The starting design is a nanobody that lays its CDR3 loop along a strand of its target, a DUF3052 domain-containing protein, while CDR2 covers a neighboring hydrophobic patch.

Target sequence: MAERDYSGTPLTTKLGAKPGADVVVYFTTSQAELERRFAKLKRTLAAADGLWIAYPKRTSKLETDLTFASVQRIGLEAGLVDNKSIAFDDDWSAVRFVYRREDR

Starting nanobody: EVQLVESGGRLVRTGGSLRLSCAASGFTVSSYAMGWFRQAPGKEREVVAAIFASGDPTWHADFVKGRFTISRDNAKNTVYLQMNSLKPEDTAVYYCAADKRDVINIYGRGADYWGQGTQVTVSS

Folding the sequences together gives this model.
């Protein structure tokens, strides 16, 4: 996986935040939950902004049935595209989804 | 009427402990993402910790990890922030916020409800 490790880095730097910019993160541990919620999350997303999905790392004590591949699949099936993946911190990985250019 | 009321902020010495409370009325805390934010003078508001409705995961910012713990008491409709090993850098007004989207905006933008804040001051 080409995931970058941003552990220990300030949250605003990890997520590319700028003063005044919105950065929205949805934390989840369940594939079924993410499948159920993704469409609603997409509808709350401004066309120019990104939606970050955070899910537990394999090394975390948090149980999950999510992987990068399943998070990516769910977001693509909902009509967004992923454009960034990071090690959010010691317990969480995160994937950024944005609207496809043709949908903006 | 919806209210969030923070309490528990005070002056403490470096290394001390403090528990903040955020009592909610007019909505059920377990149905929202609940977050603690802080703002020091001249600084941007920043997220400290969050607890989510979906699956009840918690998250803590790296700068407080291992020192602060967010928790929720559904029977009391109250969210807490236990703060241990306090440092002067933790000095700020602490705010509780609720977001029905069950997400966290790192600046709190778009949150549905905010408390008025409680001052925490950590002295050397």
């Amino acid at each position: 996986m080409a995931e970058r490790d941003y552990s220990g880095t300030p949250l605003t730097t990890k997520l590319g935040a700028k003063p005044g910019a919105d950065v929205v993160v949805y934390f989840t541990t369940s594939q079924a939950e993410l499948e159920r919620r993704f469409a609603k999350l997409k509808r709350t997303l401004a066309a120019a902004d990104g939606l970050w999905i955070a899910y537990p790392k394999r090394t975390s004590k948090l149980e999950t049935d999510l992987t990068f591949a399943s998070v990516q699949r769910i977001g693509l099936e909902a009509g967004l595209v992923d454009n960034k993946s990071i090690a959010f911190d010691d317990d969480w990985s995160a994937v950024r989804f944005v609207y496809r250019r043709e949908d903006r | 009427e919806v209210q969030l009321v923070e309490s528990g902020g005070r002056l403490v010495r470096t290394g001390g402990s403090l528990r903040l409370s955020c009592a909610a009325s007019g909505f059920t805390v377990s149905s929202y993402a609940m977050g603690w934010f802080r703002q020091a003078p001249g600084k941007e508001r920043e997220v400290v910790a969050a607890i989510f409705a979906s699956g009840d995961p918690t998250w803590h910012a790296d700068f407080v990890k291992g020192r602060f713990t967010i928790s929720r008491d559904n029977a009391k409709n109250t969210v807490y922030l236990q703060m241990n090993s306090l440092k002067p850098e933790d000095t700020a007004v602490y705010y509780c916020a609720a977001d029905k989207r069950d997400v966290i905006n790192i600046y709190g933008r778009g949150a549905d409800y905010w408390g008025q804040g409680t001052q925490v001051t950590v002295s050397s």

Residues are numbered sequentially along each chain, not by an antibody scheme. In CDR3, I104 and I106 form backbone hydrogen bonds with the target's V25 and V23, flanked by salt bridges from D102 to target R37 and from R109 to target D22. In CDR2, F52 rests on target F27, and W59 touches target L11, F27 and F88.

All structures here are predicted, and every binding outcome is computed from them rather than measured. Each trial mutates the running best nanobody, initially this one.

## Trial 1: Positions 54, 104 and 107

What comes of S to V at position 54, I to Y at 104 and Y to V at 107? S54 hydrogen-bonds to target E33 and R37, I104 pairs with target V25, and Y107 touches target T12, A17 and A21.

Computed binding goes down. Y104 keeps the backbone pairing, but V54 only leans on E33, and V107 loses A21 while gaining a backbone bond to target V23. Losing serine's hydroxyl may contribute, though the mutations cannot be separated.

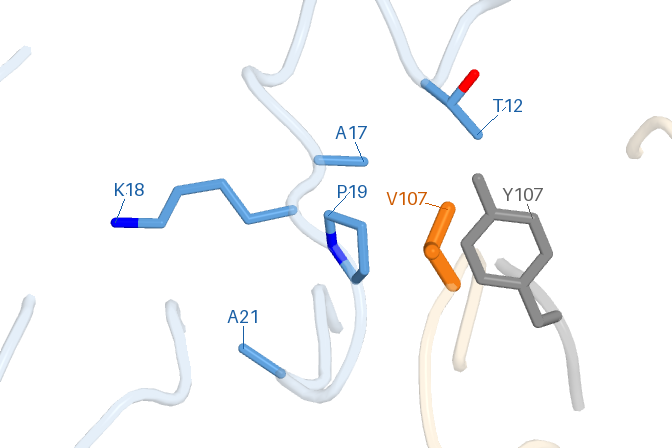
Y to V at position 107 near target T12, A17 and A21, with the old side chain gray, the new one orange and target residues blue. The close-ups each come from a single predicted structure, whose polar contacts are dashed; the discussion ignores those that don't recur across predictions.

## Trial 2: Positions 104 and 107

How about I to V at position 104 with Y to L at 107? The isoleucine bonds to target V25 through its backbone, and the tyrosine lies against target T12, A17 and A21.

Predicted affinity rises, making this the running best. V104 retains the backbone bond and L107 settles against target T12 and V23, although R109 loses its salt bridge. Leucine may suit this largely nonpolar spot, but either mutation could be responsible.

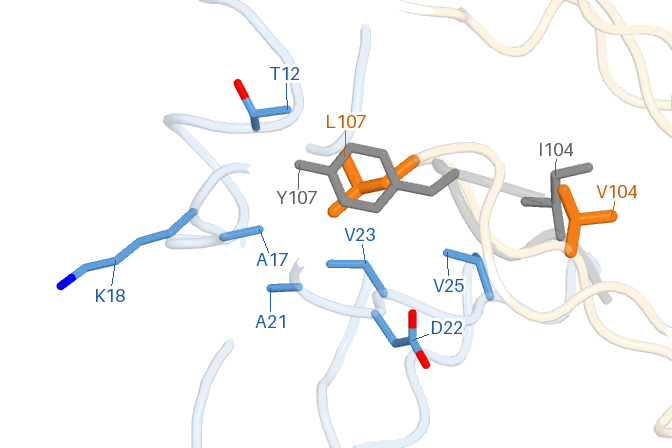
Y to L at position 107 and I to V at 104, with target T12, V23 and V25.

## Trial 3: Positions 58, 105 and 106

What follows from T to N at position 58, N to R at 105 and I to F at 106? T58 grazes target W92, N105 hydrogen-bonds to target D22, and I106 contacts target L11 and V25.

The variant scores below the running best. F106 additionally reaches target L15 and F88, but R105 loses the D22 bond without forming a salt bridge, and N58 has no stable partner. The extra hydrophobic contact apparently cannot make up for the other changes.

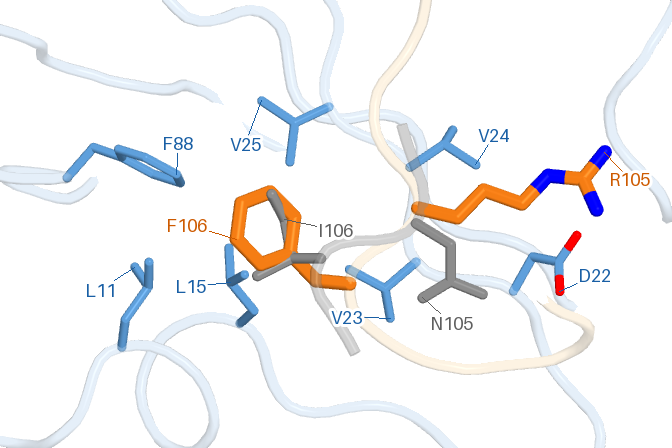
I to F at position 106 and N to R at 105, with target L11, L15, D22 and F88.

## Trial 4: Positions 102, 106 and 107

What happens with D to L at position 102, I to L at 106 and L to G at 107? D102 pairs with the charge of target R37, I106 touches target L11 and V25, and L107 meets target T12 and V23.

The modelled interaction gets weaker. L106 adds target L15, but L102 lies against R37 without a complementary charge, and G107 makes almost no contact. The missing salt bridge and leucine side chain are both plausible costs.

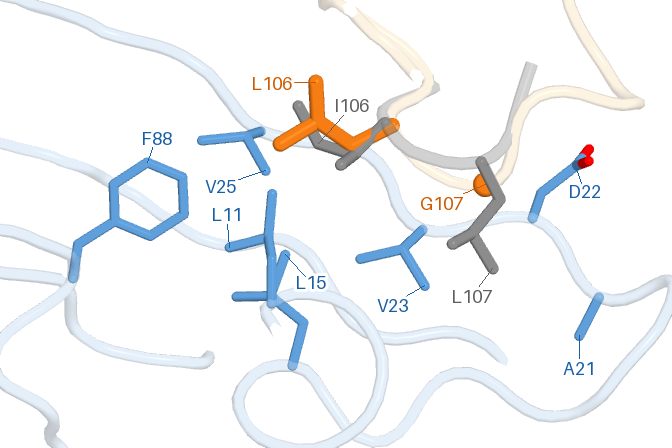
I to L at position 106 and L to G at 107, with target L11, L15, V23 and V25.

## Trial 5: Positions 52 and 101

Do F to L at position 52 and R to Q at 101 make a difference? F52 sits against target Y26 and F27, and R101 against T44 in a target helix.

Computed binding stays about level, and neither mutation is kept. L52 touches the same aromatic residues, while Q101 keeps T44 and adds a backbone hydrogen bond to target R37. Both seem passable substitutes, although N105 loses its bond to target D22.

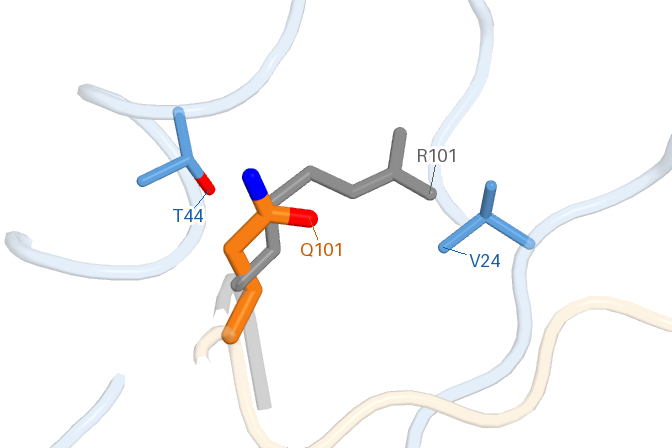
R to Q at position 101, with target V24 and T44.

## Trial 6: Position 59

What does W to I at position 59 do alone? The tryptophan currently spans target F27, F88 and W92 and hydrogen-bonds to target D89.

Predicted affinity falls. I59 reaches only target L11 and F27, and the binder's K65 loses a salt bridge to target D91. In this setting, the smaller side chain seems unable to replace the ring's broad contact and hydrogen bond.

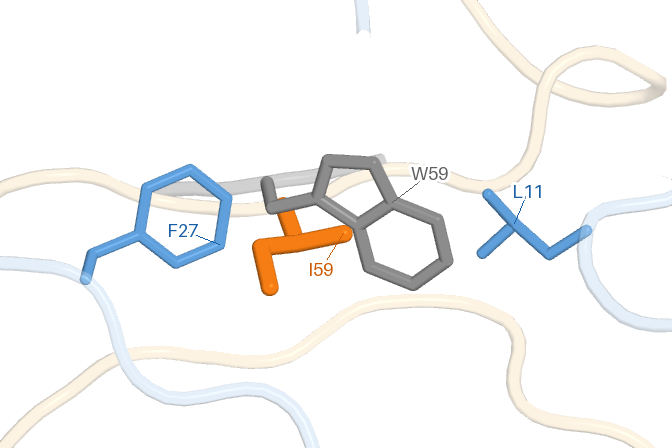
W to I at position 59 near target L11 and F27, with the old binder laid onto the new pose.

## Trial 7: Positions 101 and 102

How do R to N at position 101 and D to E at 102 fare? R101 rests on target T44, and D102 forms the salt bridge with target R37.

The calculation strongly disfavors the pair. Yet N101 still touches T44, and E102 bridges to both R37 and K40 of the target. The contacts do not explain the drop, a reminder that an added salt bridge guarantees nothing.

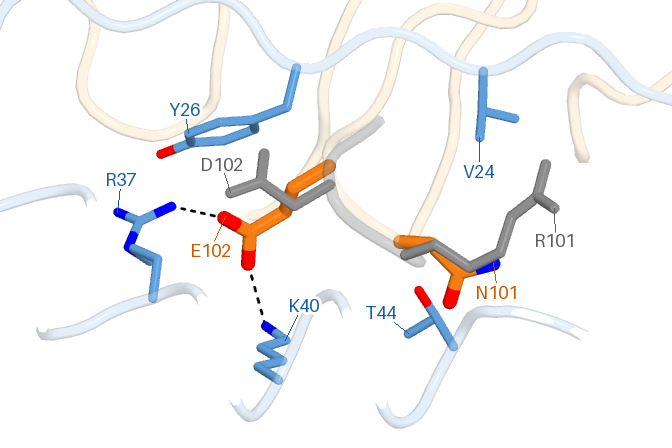
D to E at position 102 and R to N at 101, with target R37, K40 and T44.

## Trial 8: Positions 101, 102 and 106

What about R to T at position 101, D to Y at 102 and I to L at 106? The first two residues engage target T44 and R37, while I106 touches target L11 and V25.

Computed binding goes down sharply. The prediction cannot place the nanobody reliably, so there are no new contacts to interpret and no single mutation to blame.

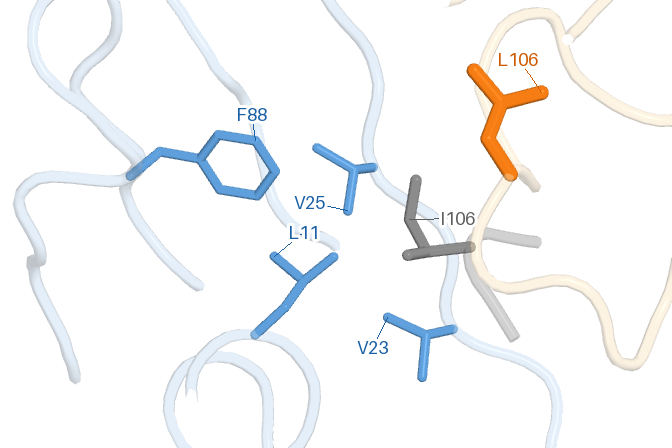
I to L at position 106, with target L11, V23, V25 and F88.

## Trial 9: Positions 59, 100 and 112

What if W to I at position 59 comes with K to R at 100 and D to I at 112? W59 contacts target F27, F88, D89 and W92, whereas K100 and D112 have no lasting target contact.

This combination scores above the running best and replaces it. The pose shifts: I59 meets target L11 and F27, R100 brushes target V24, R37, L41 and T44, and I112 stays off the interface. D102 gains a backbone bond with target F27, extending the strand pairing. Since I59 alone was disfavored, its value appears to depend on one or both companions.

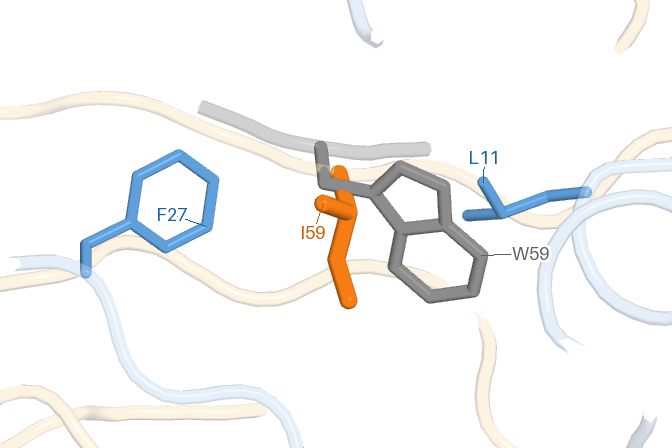
W to I at position 59 beside target L11 and F27, with the old binder overlaid on the new pose.

## Trial 10: Position 104

Does V to M at position 104 matter, when the valine's contact is a backbone bond to target V25?

The modelled interaction gets stronger, and M104 joins the running best. It makes the same bond, while N105 gains contact with target V24, and I106 and L107 lose backbone bonds to target D22. Flexible methionine may let the loop settle differently, but the contacts offer no clear explanation.

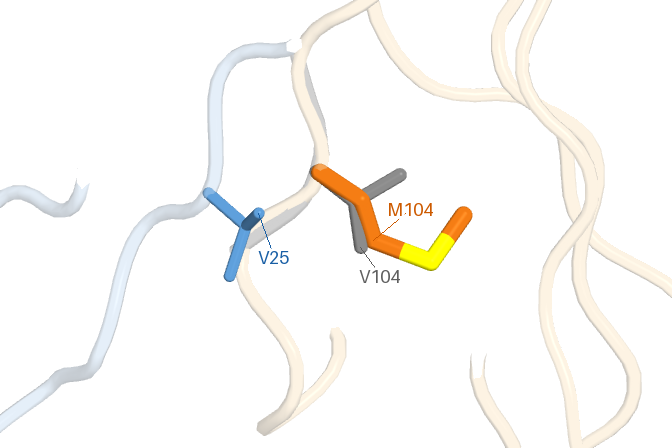
V to M at position 104, with target V25.

## Trial 11: Position 100

What is the effect of R to K at position 100? The arginine only skims target V24, R37, L41 and T44.

Predicted affinity falls with this reversal. Lysine keeps the positive charge but grazes only R37. Arginine's longer reach and broader tip probably count for something, even through such light contacts.

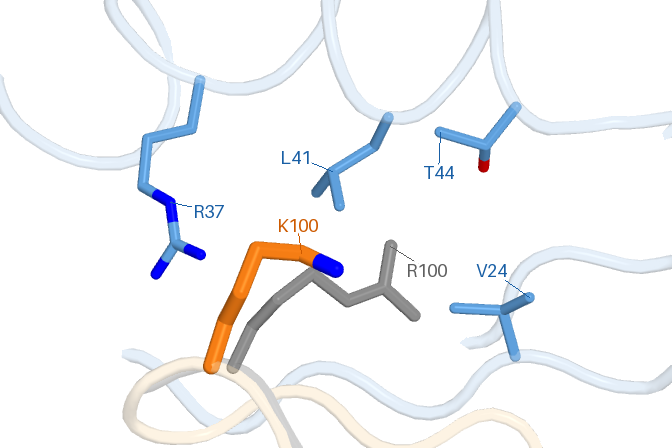
R to K at position 100, with target V24, R37, L41 and T44.

## Trial 12: Positions 59, 104 and 106

Where do I to W at position 59, M to I at 104 and I to V at 106 lead? I59 touches target L11 and F27, while M104 and I106 pair with target V25 and V23.

The result scores far below the running best. Both backbone bonds survive and W59 reaches target F88 and D89, but the pose shifts. The binder's F52, P57 and D62 lose contact with target V25, F27 and P10, respectively. That rearrangement may outweigh the local gains.

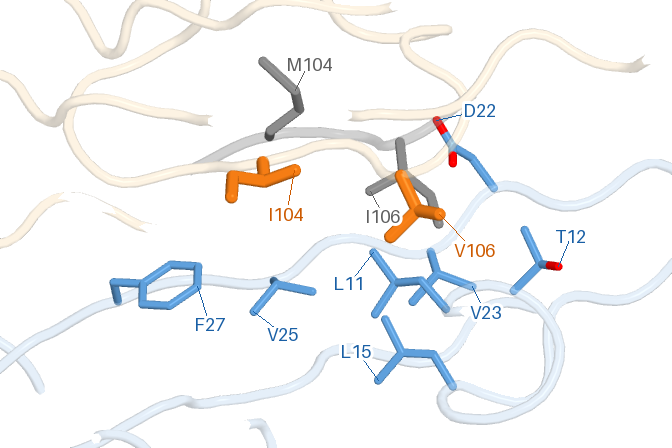
I to V at position 106 and M to I at 104, with target L11, V23, V25 and F27.

## Trial 13: Position 102

How does D to Y at position 102 play out? In the current pose, the aspartate lies against target Y26 and bonds backbone to backbone with target F27.

Computed binding goes down. Y102 keeps both contacts and adds target E33, but neighboring R101 loses its backbone bond to target R37. The ring may crowd this stretch, or a negative charge may better suit the nearby R37.

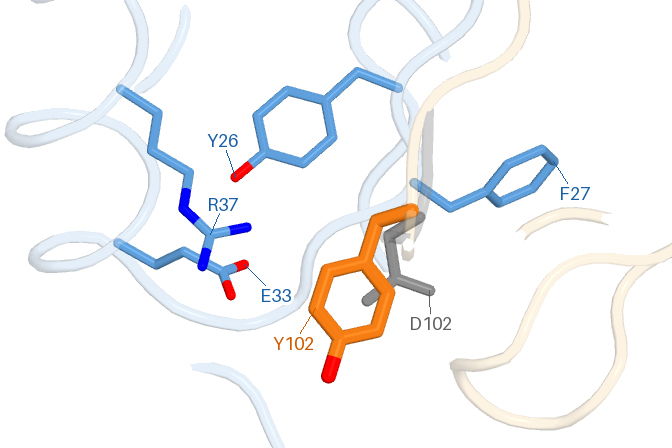
D to Y at position 102, with target Y26, F27, E33 and R37.

## Trial 14: Position 105

What changes with N to S at position 105? The asparagine hydrogen-bonds to target D22 and also touches target V24.

Predicted affinity hardly moves, so N105 stays. Serine gives up some packing but preserves the hydrogen bond, and I106 and L107 regain backbone bonds to D22. A small polar partner for D22 seems sufficient.

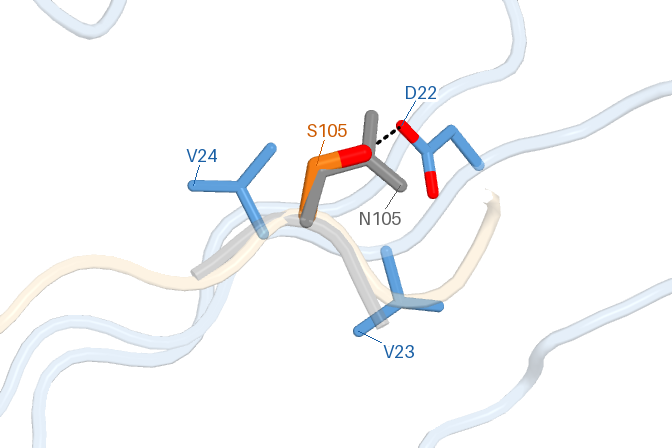
N to S at position 105, with target D22, V23 and V24.

## Trial 15: Position 101

What does R to N at position 101 do by itself? The arginine currently makes a backbone hydrogen bond to target R37.

The modelled interaction gets much weaker. N101 keeps that bond and adds one to target K40, but D102 loses its pairing with target F27. Glutamine was tolerated in trial 5, albeit in an earlier design, so side-chain length and its effect on the loop may matter more than charge.

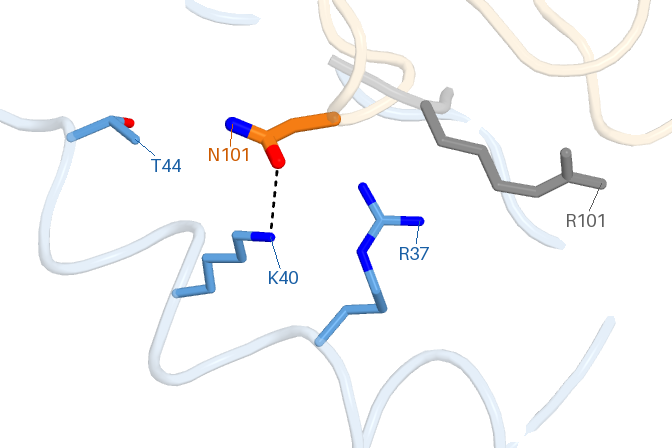
R to N at position 101 near target R37, K40 and T44, with the old binder laid onto the new pose.

## Trial 16: Position 59

How does the running best respond to I to W at position 59 alone? The isoleucine sits against target L11 and F27.

Predicted affinity falls steeply. W59 adds target F88, but the pose shifts, separating D62 from target P10 and V103 from target L41, and breaking R109's salt bridge with target D22. The ring that suited the earlier design seems too bulky for this arrangement.

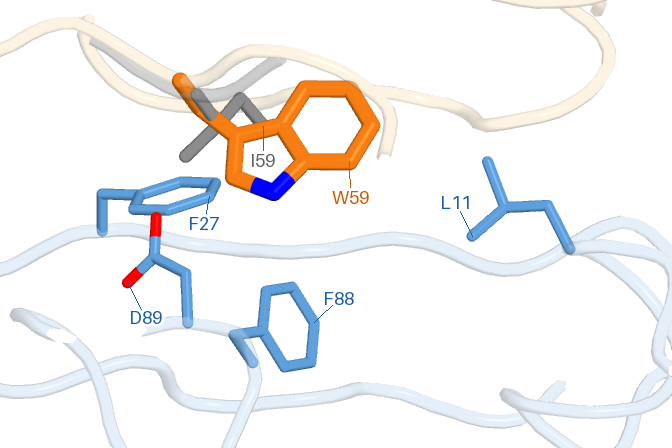
I to W at position 59 near target L11, F27, F88 and D89, with the old binder overlaid on the new pose.

## Trial 17: Positions 54 and 109

What results from S to R at position 54 and R to I at 109? S54 now just brushes target W92, while R109 has its salt bridge with target D22.

This pair is heavily disfavored by the calculation. R54 touches target T29 and bridges to target E33, but I109 offers D22 only a nonpolar surface, and I59 loses target F27. The new charge pair may be a poor trade, though neither mutation is tested alone.

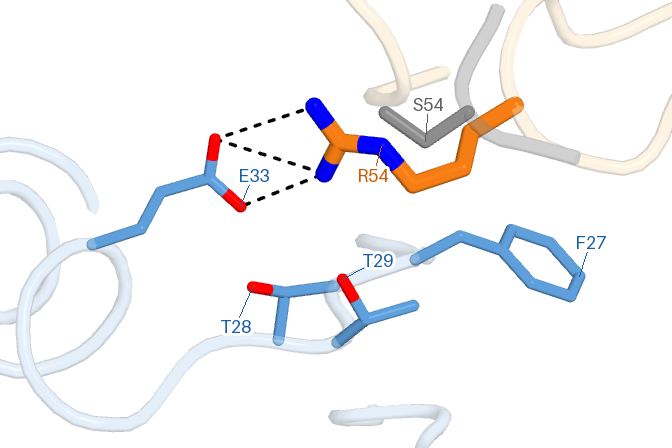
S to R at position 54, with target F27, T29 and E33.

## Trial 18: Positions 59 and 100

What do I to W at position 59 and R to K at 100 do together? I59 contacts target L11 and F27, and R100 lightly touches target V24, R37, L41 and T44.

Computed binding goes down a long way. W59 gains target F88, K100 has no stable contact, and the pose shifts, costing F52, P57 and D62 the same contacts as in trial 12. Restoring lysine evidently does not make tryptophan suitable again.

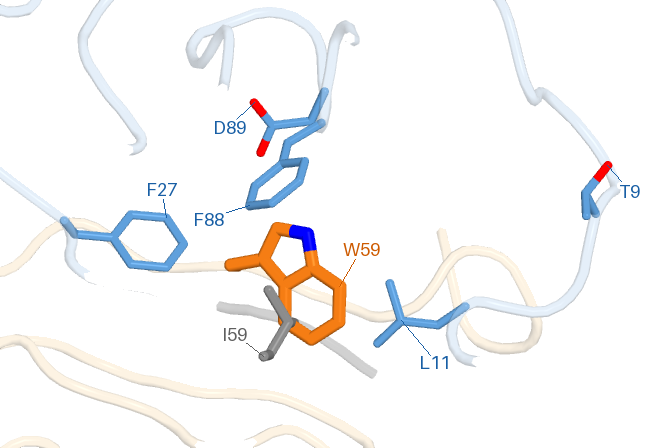
I to W at position 59, with target L11, F27, F88 and D89.

## What the predictions favor

The best design overall comes from trial 10, with predicted binding far above the start and a confidently modelled interface. It carries W to I at position 59, K to R at 100, I to M at 104, Y to L at 107 and D to I at 112.

Final nanobody: EVQLVESGGRLVRTGGSLRLSCAASGFTVSSYAMGWFRQAPGKEREVVAAIFASGDPTIHADFVKGRFTISRDNAKNTVYLQMNSLKPEDTAVYYCAADRRDVMNILGRGAIYWGQGTQVTVSS

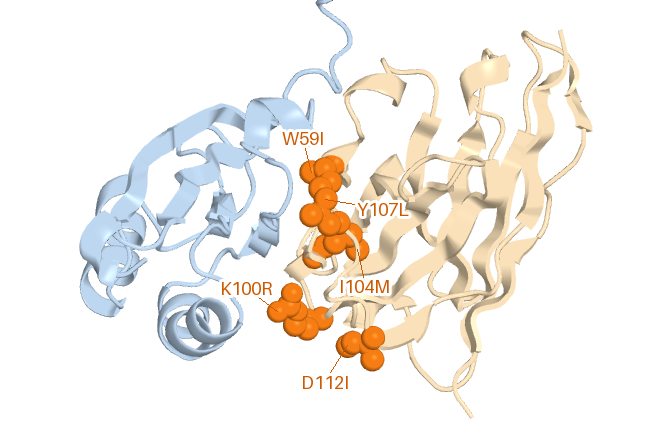
The final complex, with the target pale blue, the binder pale orange and side chains that differ from the start as orange spheres.

The predictions favor a CDR3 that runs along the target's strand, with binder positions 102, 104 and 106 bonded to the backbone of target F27, V25 and V23. Side chains still matter there: aspartate scores above tyrosine at 102, and methionine above valine at 104. Aliphatic I106 and L107 complete the stretch, though neither is tested in isolation.

Toward the target's R37 helix, the calculation prefers arginine over lysine at 100 and a long polar side chain at 101. At the other end, target D22 is served by asparagine or serine at 105 and arginine at 109. Over target L11 and F27, CDR2 supplies hydrophobic F52, P57 and I59, with isoleucine favored only alongside the later CDR3 changes.

In this final setting, the predictions argue against tryptophan at 59, asparagine at 101, and arginine at 54 combined with isoleucine at 109. Each adds a local contact while giving up others, and predicted binding drops sharply.